# Substitutions in a nanobody against TusB

The target is TusB, a sulfurtransferase complex subunit from Nitrincola. The surface that the nanobody covers spans helices, strands and adjoining loops, and mixes hydrophobic side chains with polar and charged ones.

Target sequence: MTTLHTLNQAPSNVNLMQSCVGSLQPDDTLLLIEDGVYWLLNTHRAKLPAALKIKALRLDAQARGLTPLVSEVDLIEMDEFINLSVLHNKIVSWF

Starting nanobody: DVQLVESGGGLVQPGGSLRLSCAASESILSGEIMAWYRQGPGEQRELVAVIVTPRIIWYADSVKGRFTISRDNAKNMVYLLMSNLRPEDTAVYYCNRLNGGPWGQGTQVTVSS

Co-folded model of the target and the binder:
Amino acid sequence: MTTLHTLNQAPSNVNLMQSCVGSLQPDDTLLLIEDGVYWLLNTHRAKLPAALKIKALRLDAQARGLTPLVSEVDLIEMDEFINLSVLHNKIVSWF
Amino acid sequence: DVQLVESGGGLVQPGGSLRLSCAASESILSGEIMAWYRQGPGEQRELVAVIVTPRIIWYADSVKGRFTISRDNAKNMVYLLMSNLRPEDTAVYYCNRLNGGPWGQGTQVTVSS
Repeated sequence: MTTLHTLNQAPSNVNLMQSCVGSLQPDDTLLLIEDGVYWLLNTHRAKLPAALKIKALRLDAQARGLTPLVSEVDLIEMDEFINLSVLHNKIVSWF
Repeated sequence: DVQLVESGGGLVQPGGSLRLSCAASESILSGEIMAWYRQGPGEQRELVAVIVTPRIIWYADSVKGRFTISRDNAKNMVYLLMSNLRPEDTAVYYCNRLNGGPWGQGTQVTVSS
């Protein structure tokens, strides 16, 4: 059983991310939405497990000017979010 | 355990409008991702619209521009406003959490001239 986790808060809420990471199982995916996309900036991403499957909505990264600062392979569109939701058994929101 | 009750369906002429409602037995304010599905005669249930937040919404191509999903977390309600209805929109409509179950009875929408 695999879980798609969504997280919407910026790195200023370290406790939320720590709780999320502590609950991750192998093959879980973390999707960053809204201000959560700031976690992909290099200094913040370096604080997270290297093997973590992490993605972010492109629309949120674009709205915040982050697109040139983060890896393109980590950015997804809404259609891919829908595909991820089908691929995982459960969805959990961290907010 | 969340129970979902769909309502607002009916018989409507092509080009008409309906607003479907989905009442939740428990609060959906905790960030549940809600969706509308439909199942036409002899067809598989298909995903129609998804709402994550008021700004993060997805629609299937077949309904894009005609249907609007919304939610009112204070009332534990999810809505689907359907405009410019076509005969191919005829189906039983269901709401659920994205990747959720079990299913309610749904609400029948029939678009017929």

All structures and binding effects here are computed, and none is measured. Residues are numbered sequentially along each chain, without an antibody numbering scheme. Every substitution is in the binder, and each variant is built on, and compared with, the best design so far.

## W58N

The binder's W58, in CDR2, lies against target M78 and I82 and hydrogen-bonds to D79. In the W58N variant, the predicted interaction is greatly weakened, and no reliable bound arrangement emerges. Asparagine can donate a hydrogen bond, but probably lacks the reach and broad surface of tryptophan.

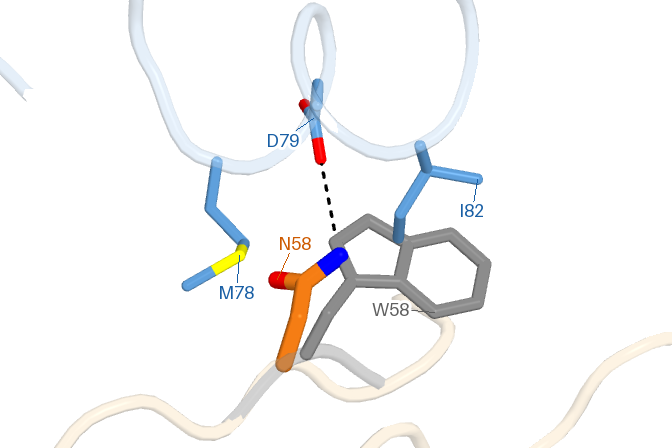
W58N beside target M78, D79 and I82, with the old side chain gray, the new one orange and target residues blue. Only one of the repeated predictions is pictured each time, with dashes for its possible hydrogen bonds; the text follows the consensus of the predictions, so the two can differ.

## V50G

V50, also in CDR2, rests on target I82. When introduced into this binder, V50G is predicted to impair binding severely, leaving its placement uncertain. Glycine may open a cavity beside I82 and loosen the binder's own strand.

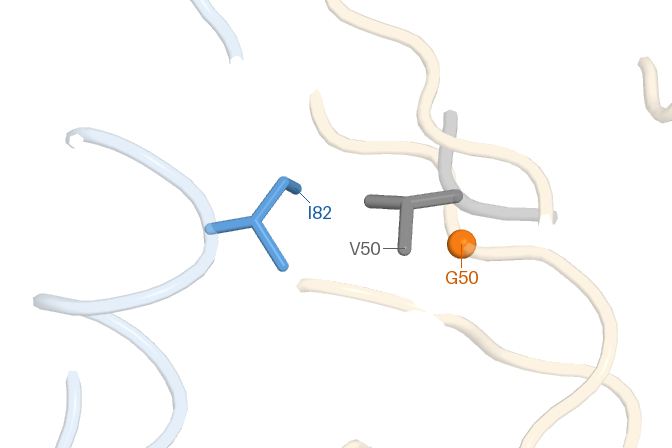
V50G beside target I82.

## L29E + S30G + L98P + N99Q

In CDR1, L29 and S30 have no lasting target contact. In CDR3, L98 sits against target F81, S85 and I91, while N99 hydrogen-bonds to the backbone of S85 and H88. Predicted binding moves sharply downward, with no dependable complex. Proline could distort CDR3, but four simultaneous changes leave the cause open.

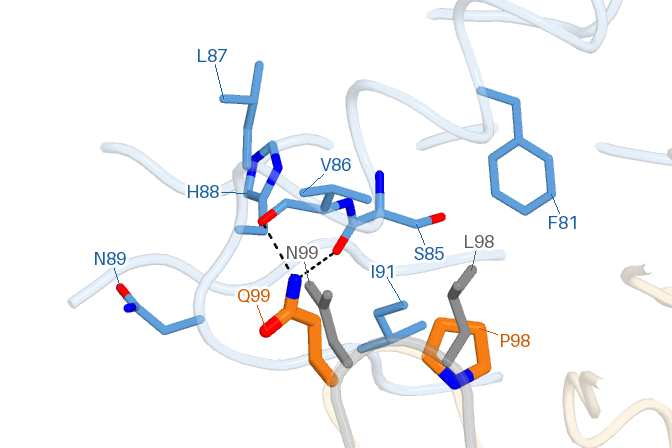
L98P and N99Q near target F81, S85, H88 and I91.

## L29M

This variant changes only L29, which has no regular partner on the target. My read on L29M: probably no real difference in predicted affinity. Methionine finds no consistent partner either, suggesting that this exchange of hydrophobic residues falls outside the working interface.

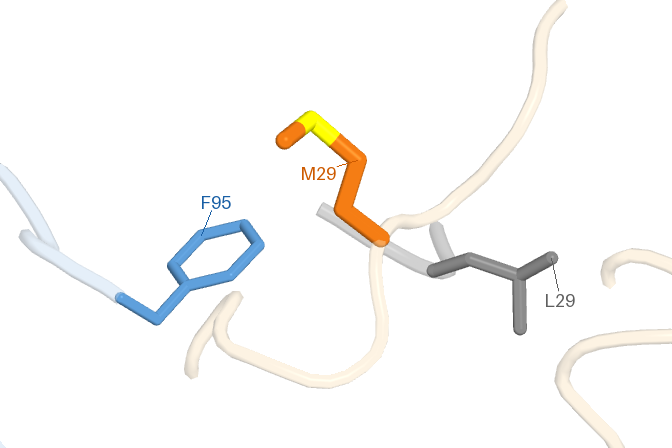
L29M with target F95.

## V52I

V52 in CDR2 contacts the ring of target F81. V52I is predicted to be roughly neutral for binding. Isoleucine keeps that contact, and its extra carbon apparently fits without adding anything useful.

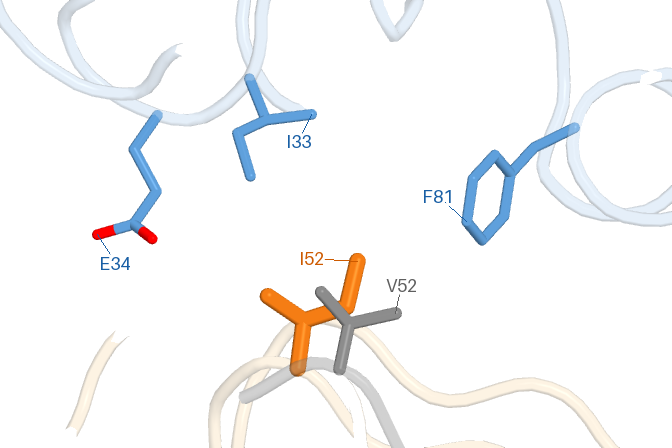
V52I near target I33, E34 and F81.

## N99L

N99 hydrogen-bonds to the target backbone at S85 and H88. In the model, N99L renders the binder far less sticky, and no convincing complex forms. Leucine is similar in size but has no polar group, so it probably leaves those backbone atoms without a partner.

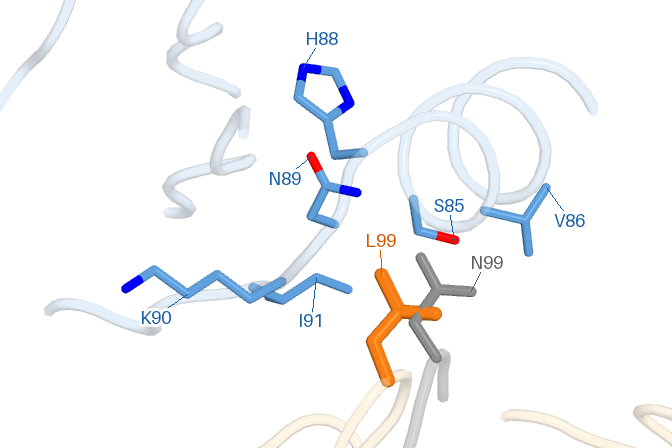
N99L near target S85, H88, N89 and I91.

## S30G

S30 makes no persistent contact with the target. In the S30G variant, the predicted interaction is essentially preserved. Glycine only grazes target F95, and the serine hydroxyl seems dispensable.

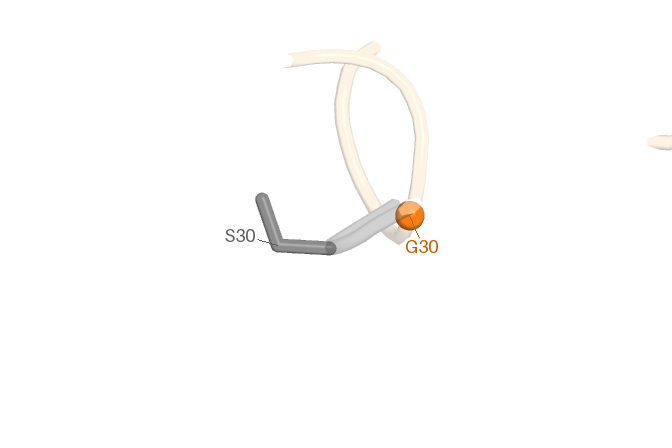
S30G, with the old binder laid onto the new pose and no target residue close enough to draw.

## G31D + I33R + I56R + I57L

The backbone of binder G31 hydrogen-bonds to target S93, and binder I33 meets F81. Binder I56 lies against target I33, L57 and M78, while I57 brushes M78. Together, these substitutions are predicted to impair binding heavily, and the binder has no well-defined position. Two arginines in place of hydrophobic contacts may be hard to accommodate, though neither is tested alone.

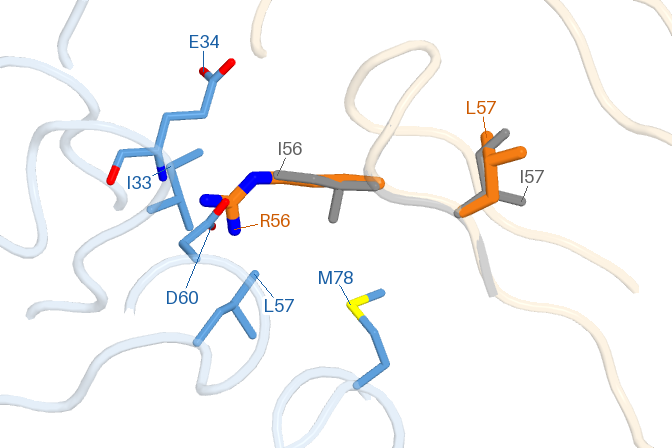
I56R and I57L laid onto the earlier design's pose, near target I33, L57, D60 and M78.

## S30T + I33P + T53L + W58V

Binder S30 has no stable partner, I33 contacts target F81, T53 skims E34, and W58 engages M78, D79 and I82. Modelled binding moves steeply downward, without a trustworthy pose. Losing tryptophan could be enough, as W58N suggests, but proline at 33 may also disturb the backbone.

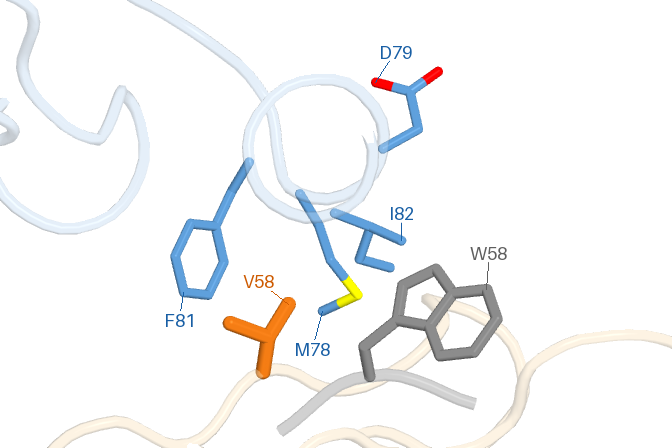
W58V near target M78, D79, F81 and I82.

## I57L

Binder I57 makes only glancing contact with target M78. My read on I57L: probably no real change in predicted affinity. Leucine is just as peripheral, so the branching of this side chain seems to matter little.

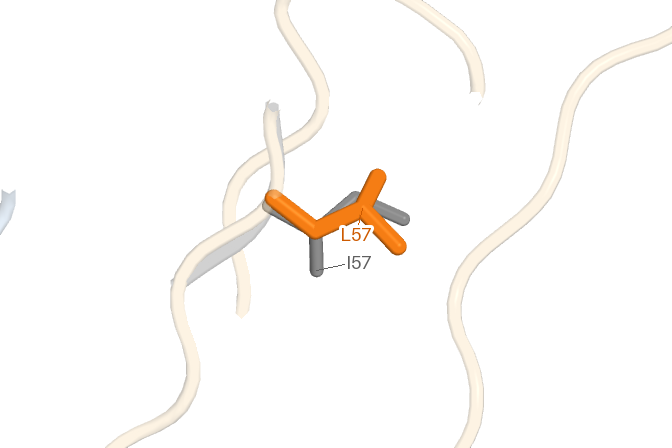
I57L, with no target residue close enough to draw.

## W58Y

W58 combines hydrophobic contact with target M78 and I82 and a hydrogen bond to D79. W58Y is predicted to be strongly detrimental, and yields no credible bound structure. Tyrosine is aromatic and can donate a hydrogen bond, yet that appears insufficient. The site probably depends on the shape of tryptophan's double ring and the placement of its NH.

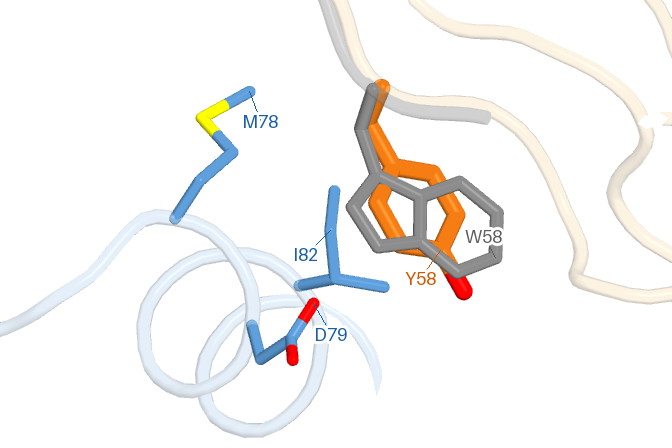
W58Y beside target M78, D79 and I82.

## I56N

Binder I56 nestles against target I33, L57 and M78. In the model, I56N renders the binder stickier, and this variant becomes the best design so far.

Asparagine keeps the L57 and M78 contacts and adds a hydrogen bond to target D60. Binder V52 now reaches target I33 and M78, and binder I33 reaches T6, while G31 loses its bond to S93. Position 56 seems to straddle a hydrophobic patch and an acidic rim, where a small amide can serve both.

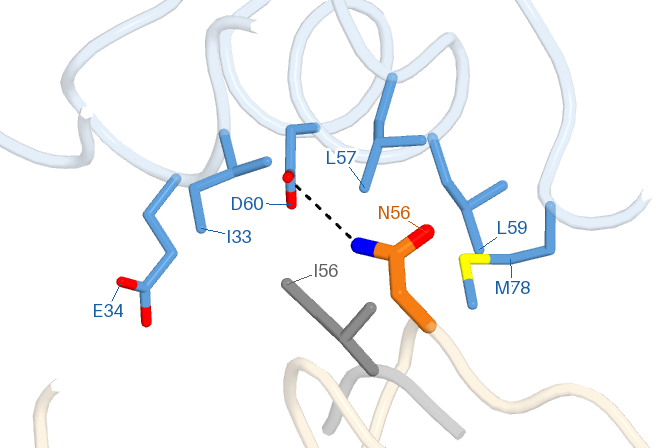
I56N among target I33, L57, D60 and M78.

## S30G + E32Q + I57V + N99R

Binder S30 has no regular contact, E32 lightly touches target S93 and F95, and I57 brushes M78. N99 now bonds to the S85 backbone and leans on I91. In this variant, the predicted interaction is strengthened, and all four substitutions join I56N in the best design so far.

R99 hydrogen-bonds to the backbone of target S85, H88 and N89 and lies along S85 and I91. Q32 settles against F95, the G30 backbone bonds to N8, and V57 stays marginal. Binder L47 loses contact with I82. Arginine's reach and multiple donors offer a plausible explanation, but no variant isolates its contribution.

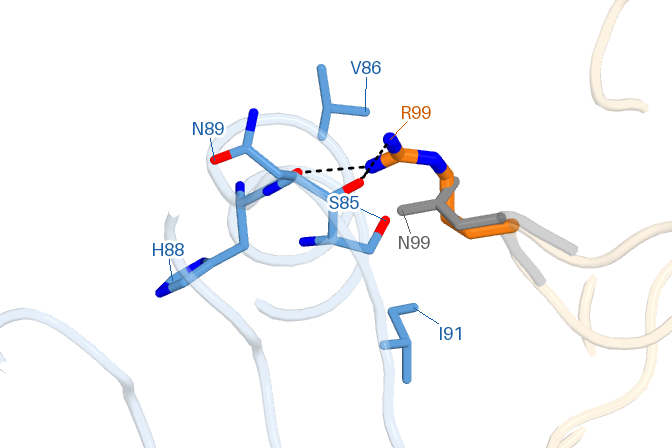
N99R near target S85, H88, N89 and I91.

## G30Y + T53R + W58D + L98I

Binder G30 bonds through its backbone to target N8, and T53 contacts E34. W58 covers M78, D79 and I82, while L98 meets F81, S85 and I91. The combination is predicted to impair binding drastically, leaving the complex unresolved. W58D removes the ring and would put a negative charge near target D79, making it a likely culprit, though the other three may contribute.

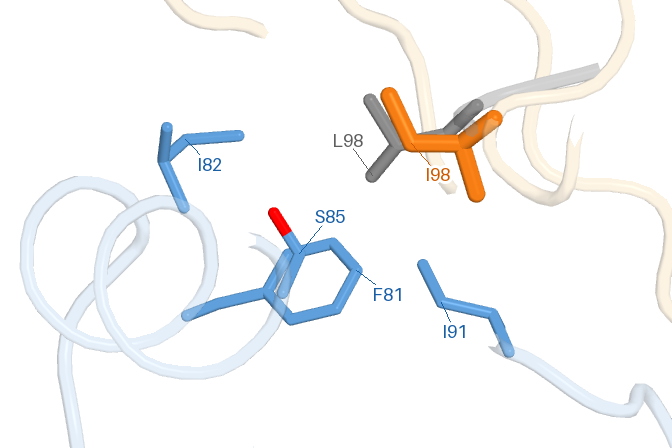
L98I laid onto the earlier design's pose, near target F81, I82, S85 and I91.

## I28T

I28 in CDR1 has no sustained target contact. Computed binding after I28T moves neither up nor down to any real extent. Threonine just reaches target F95, apparently too lightly to matter.

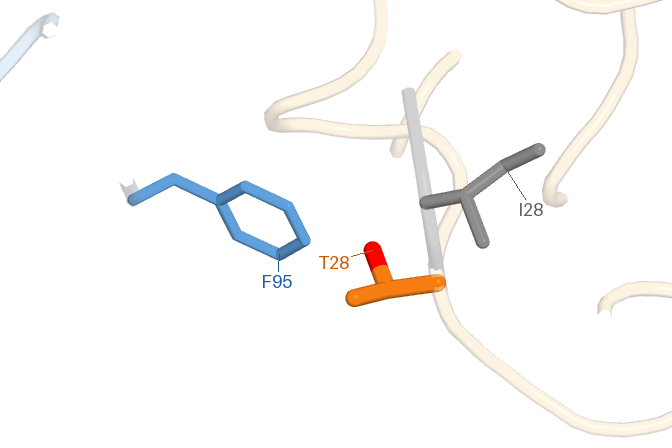
I28T with target F95.

## G30Y + G31F + V52I + L98G

Binder G30 bonds to target N8, and G31 skims N8, S93 and F95. V52 contacts target I33, L57, M78 and F81, and L98 contacts F81, S85 and I91. My read: probably a large loss in predicted affinity, with no secure placement of the binder.

Two aromatic rings may crowd CDR1, while glycine at 98 removes a hydrophobic contact. V52I was tolerated earlier, but that position has since gained neighbors, so none of the four can be excluded.

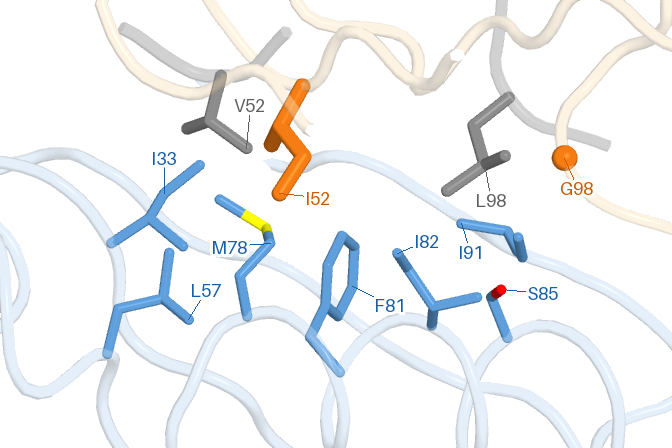
V52I and L98G near target I33, L57, M78, F81 and I91.

## T53N

T53 in CDR2 rests against target E34. T53N is predicted to be beneficial for binding, and is carried into the best design so far.

Asparagine hydrogen-bonds to both E34 and D60, probably because its amide reaches farther than threonine's hydroxyl and can donate two bonds. Binder V50 gains contact with target M78, and binder R55 with A63, although R55 also approaches the like-charged R64.

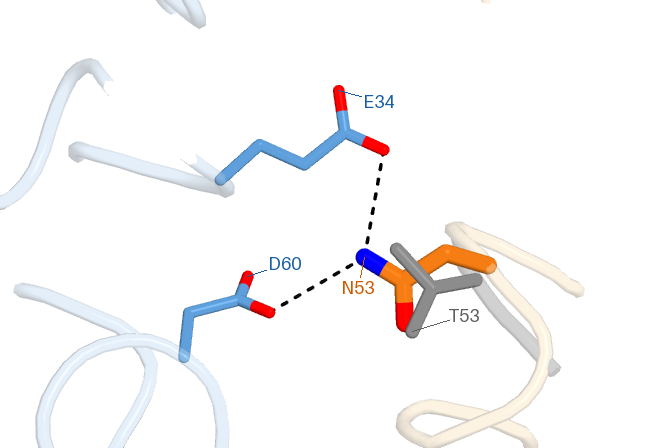
T53N with target E34 and D60.

## R55K

Binder R55 forms a salt bridge with target D60, touches A63 and sits near R64. In the model, R55K leaves the binder about as sticky as before, and arginine stays. Lysine gives up those contacts and only grazes target L59. Losing the salt bridge may be offset by less repulsion from R64, or this edge may simply contribute little.

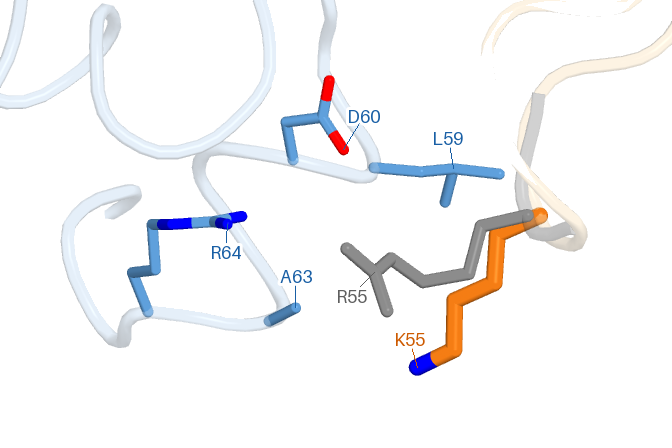
R55K near target L59, D60, A63 and R64.

## N56V

Binder N56 contacts target L57 and M78 and hydrogen-bonds to D60. In the N56V variant, the predicted interaction is weakened, so asparagine is retained.

Valine touches L59 and M78 but cannot bond to D60. Binder N53 keeps contact with E34 but loses that hydrogen bond, V50 loses M78, and V52 loses F81. New contacts from binder I33 to target I33 and from binder L47 to I82 apparently do not compensate. As with isoleucine, a purely hydrophobic residue seems less suited here than the amide.

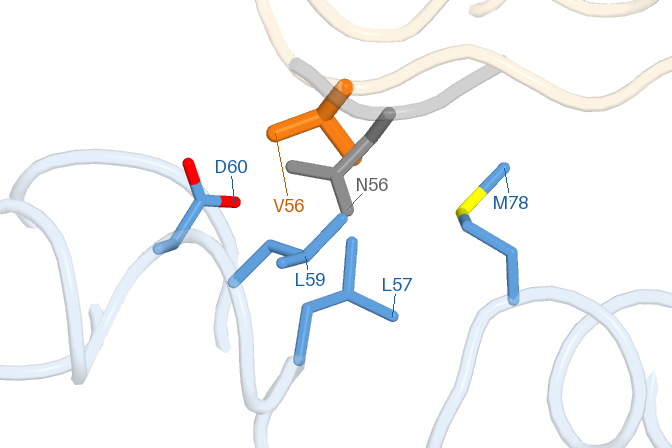
N56V among target L57, L59, D60 and M78.

## The resulting design

The best design overall carries S30G + E32Q + T53N + I56N + I57V + N99R. It is predicted to bind far better than the starting nanobody, with a confidently modelled interface.

Final sequence: DVQLVESGGGLVQPGGSLRLSCAASESILGGQIMAWYRQGPGEQRELVAVIVNPRNVWYADSVKGRFTISRDNAKNMVYLLMSNLRPEDTAVYYCNRLRGGPWGQGTQVTVSS

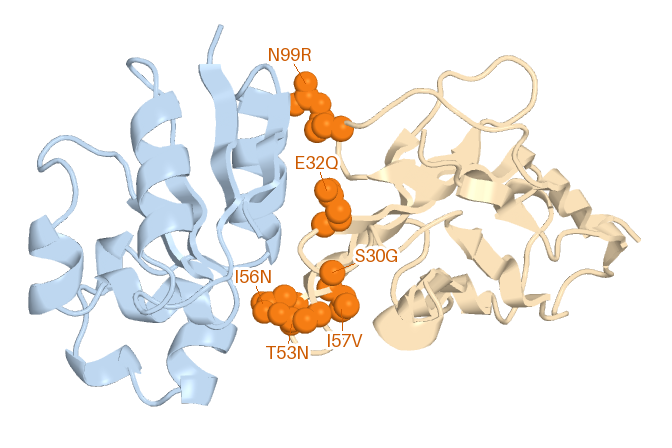
The final complex, with the target pale blue, the binder pale orange and side chains that differ from the start as orange spheres.

## What this target wants from a binder

The predictions favor hydrophobic cover over target M78, F81 and I82, supplied by binder I33, V50, V52 and W58, with L98 extending it to I91. Tryptophan at 58, which also bonds to D79, and a side chain at 50 have the clearest support. Binder I33 and L98 are only ever changed alongside other positions, so their importance is less certain.

Around that core, the predictions favor hydrogen-bond donors: asparagine at binder positions 53 and 56 for the acidic E34 and D60, and arginine at 99 for the backbone of S85, H88 and N89. Arginine's advantage, like that of Q32 against target F95, is seen only in combination. Positions 28, 29, 30, 55 and 57 tolerate the single substitutions tried, with little predicted gain.

The predictions argue against replacing W58, even with tyrosine, against glycine at 50, and against purely hydrophobic side chains at 56 or 99, where the target offers polar partners.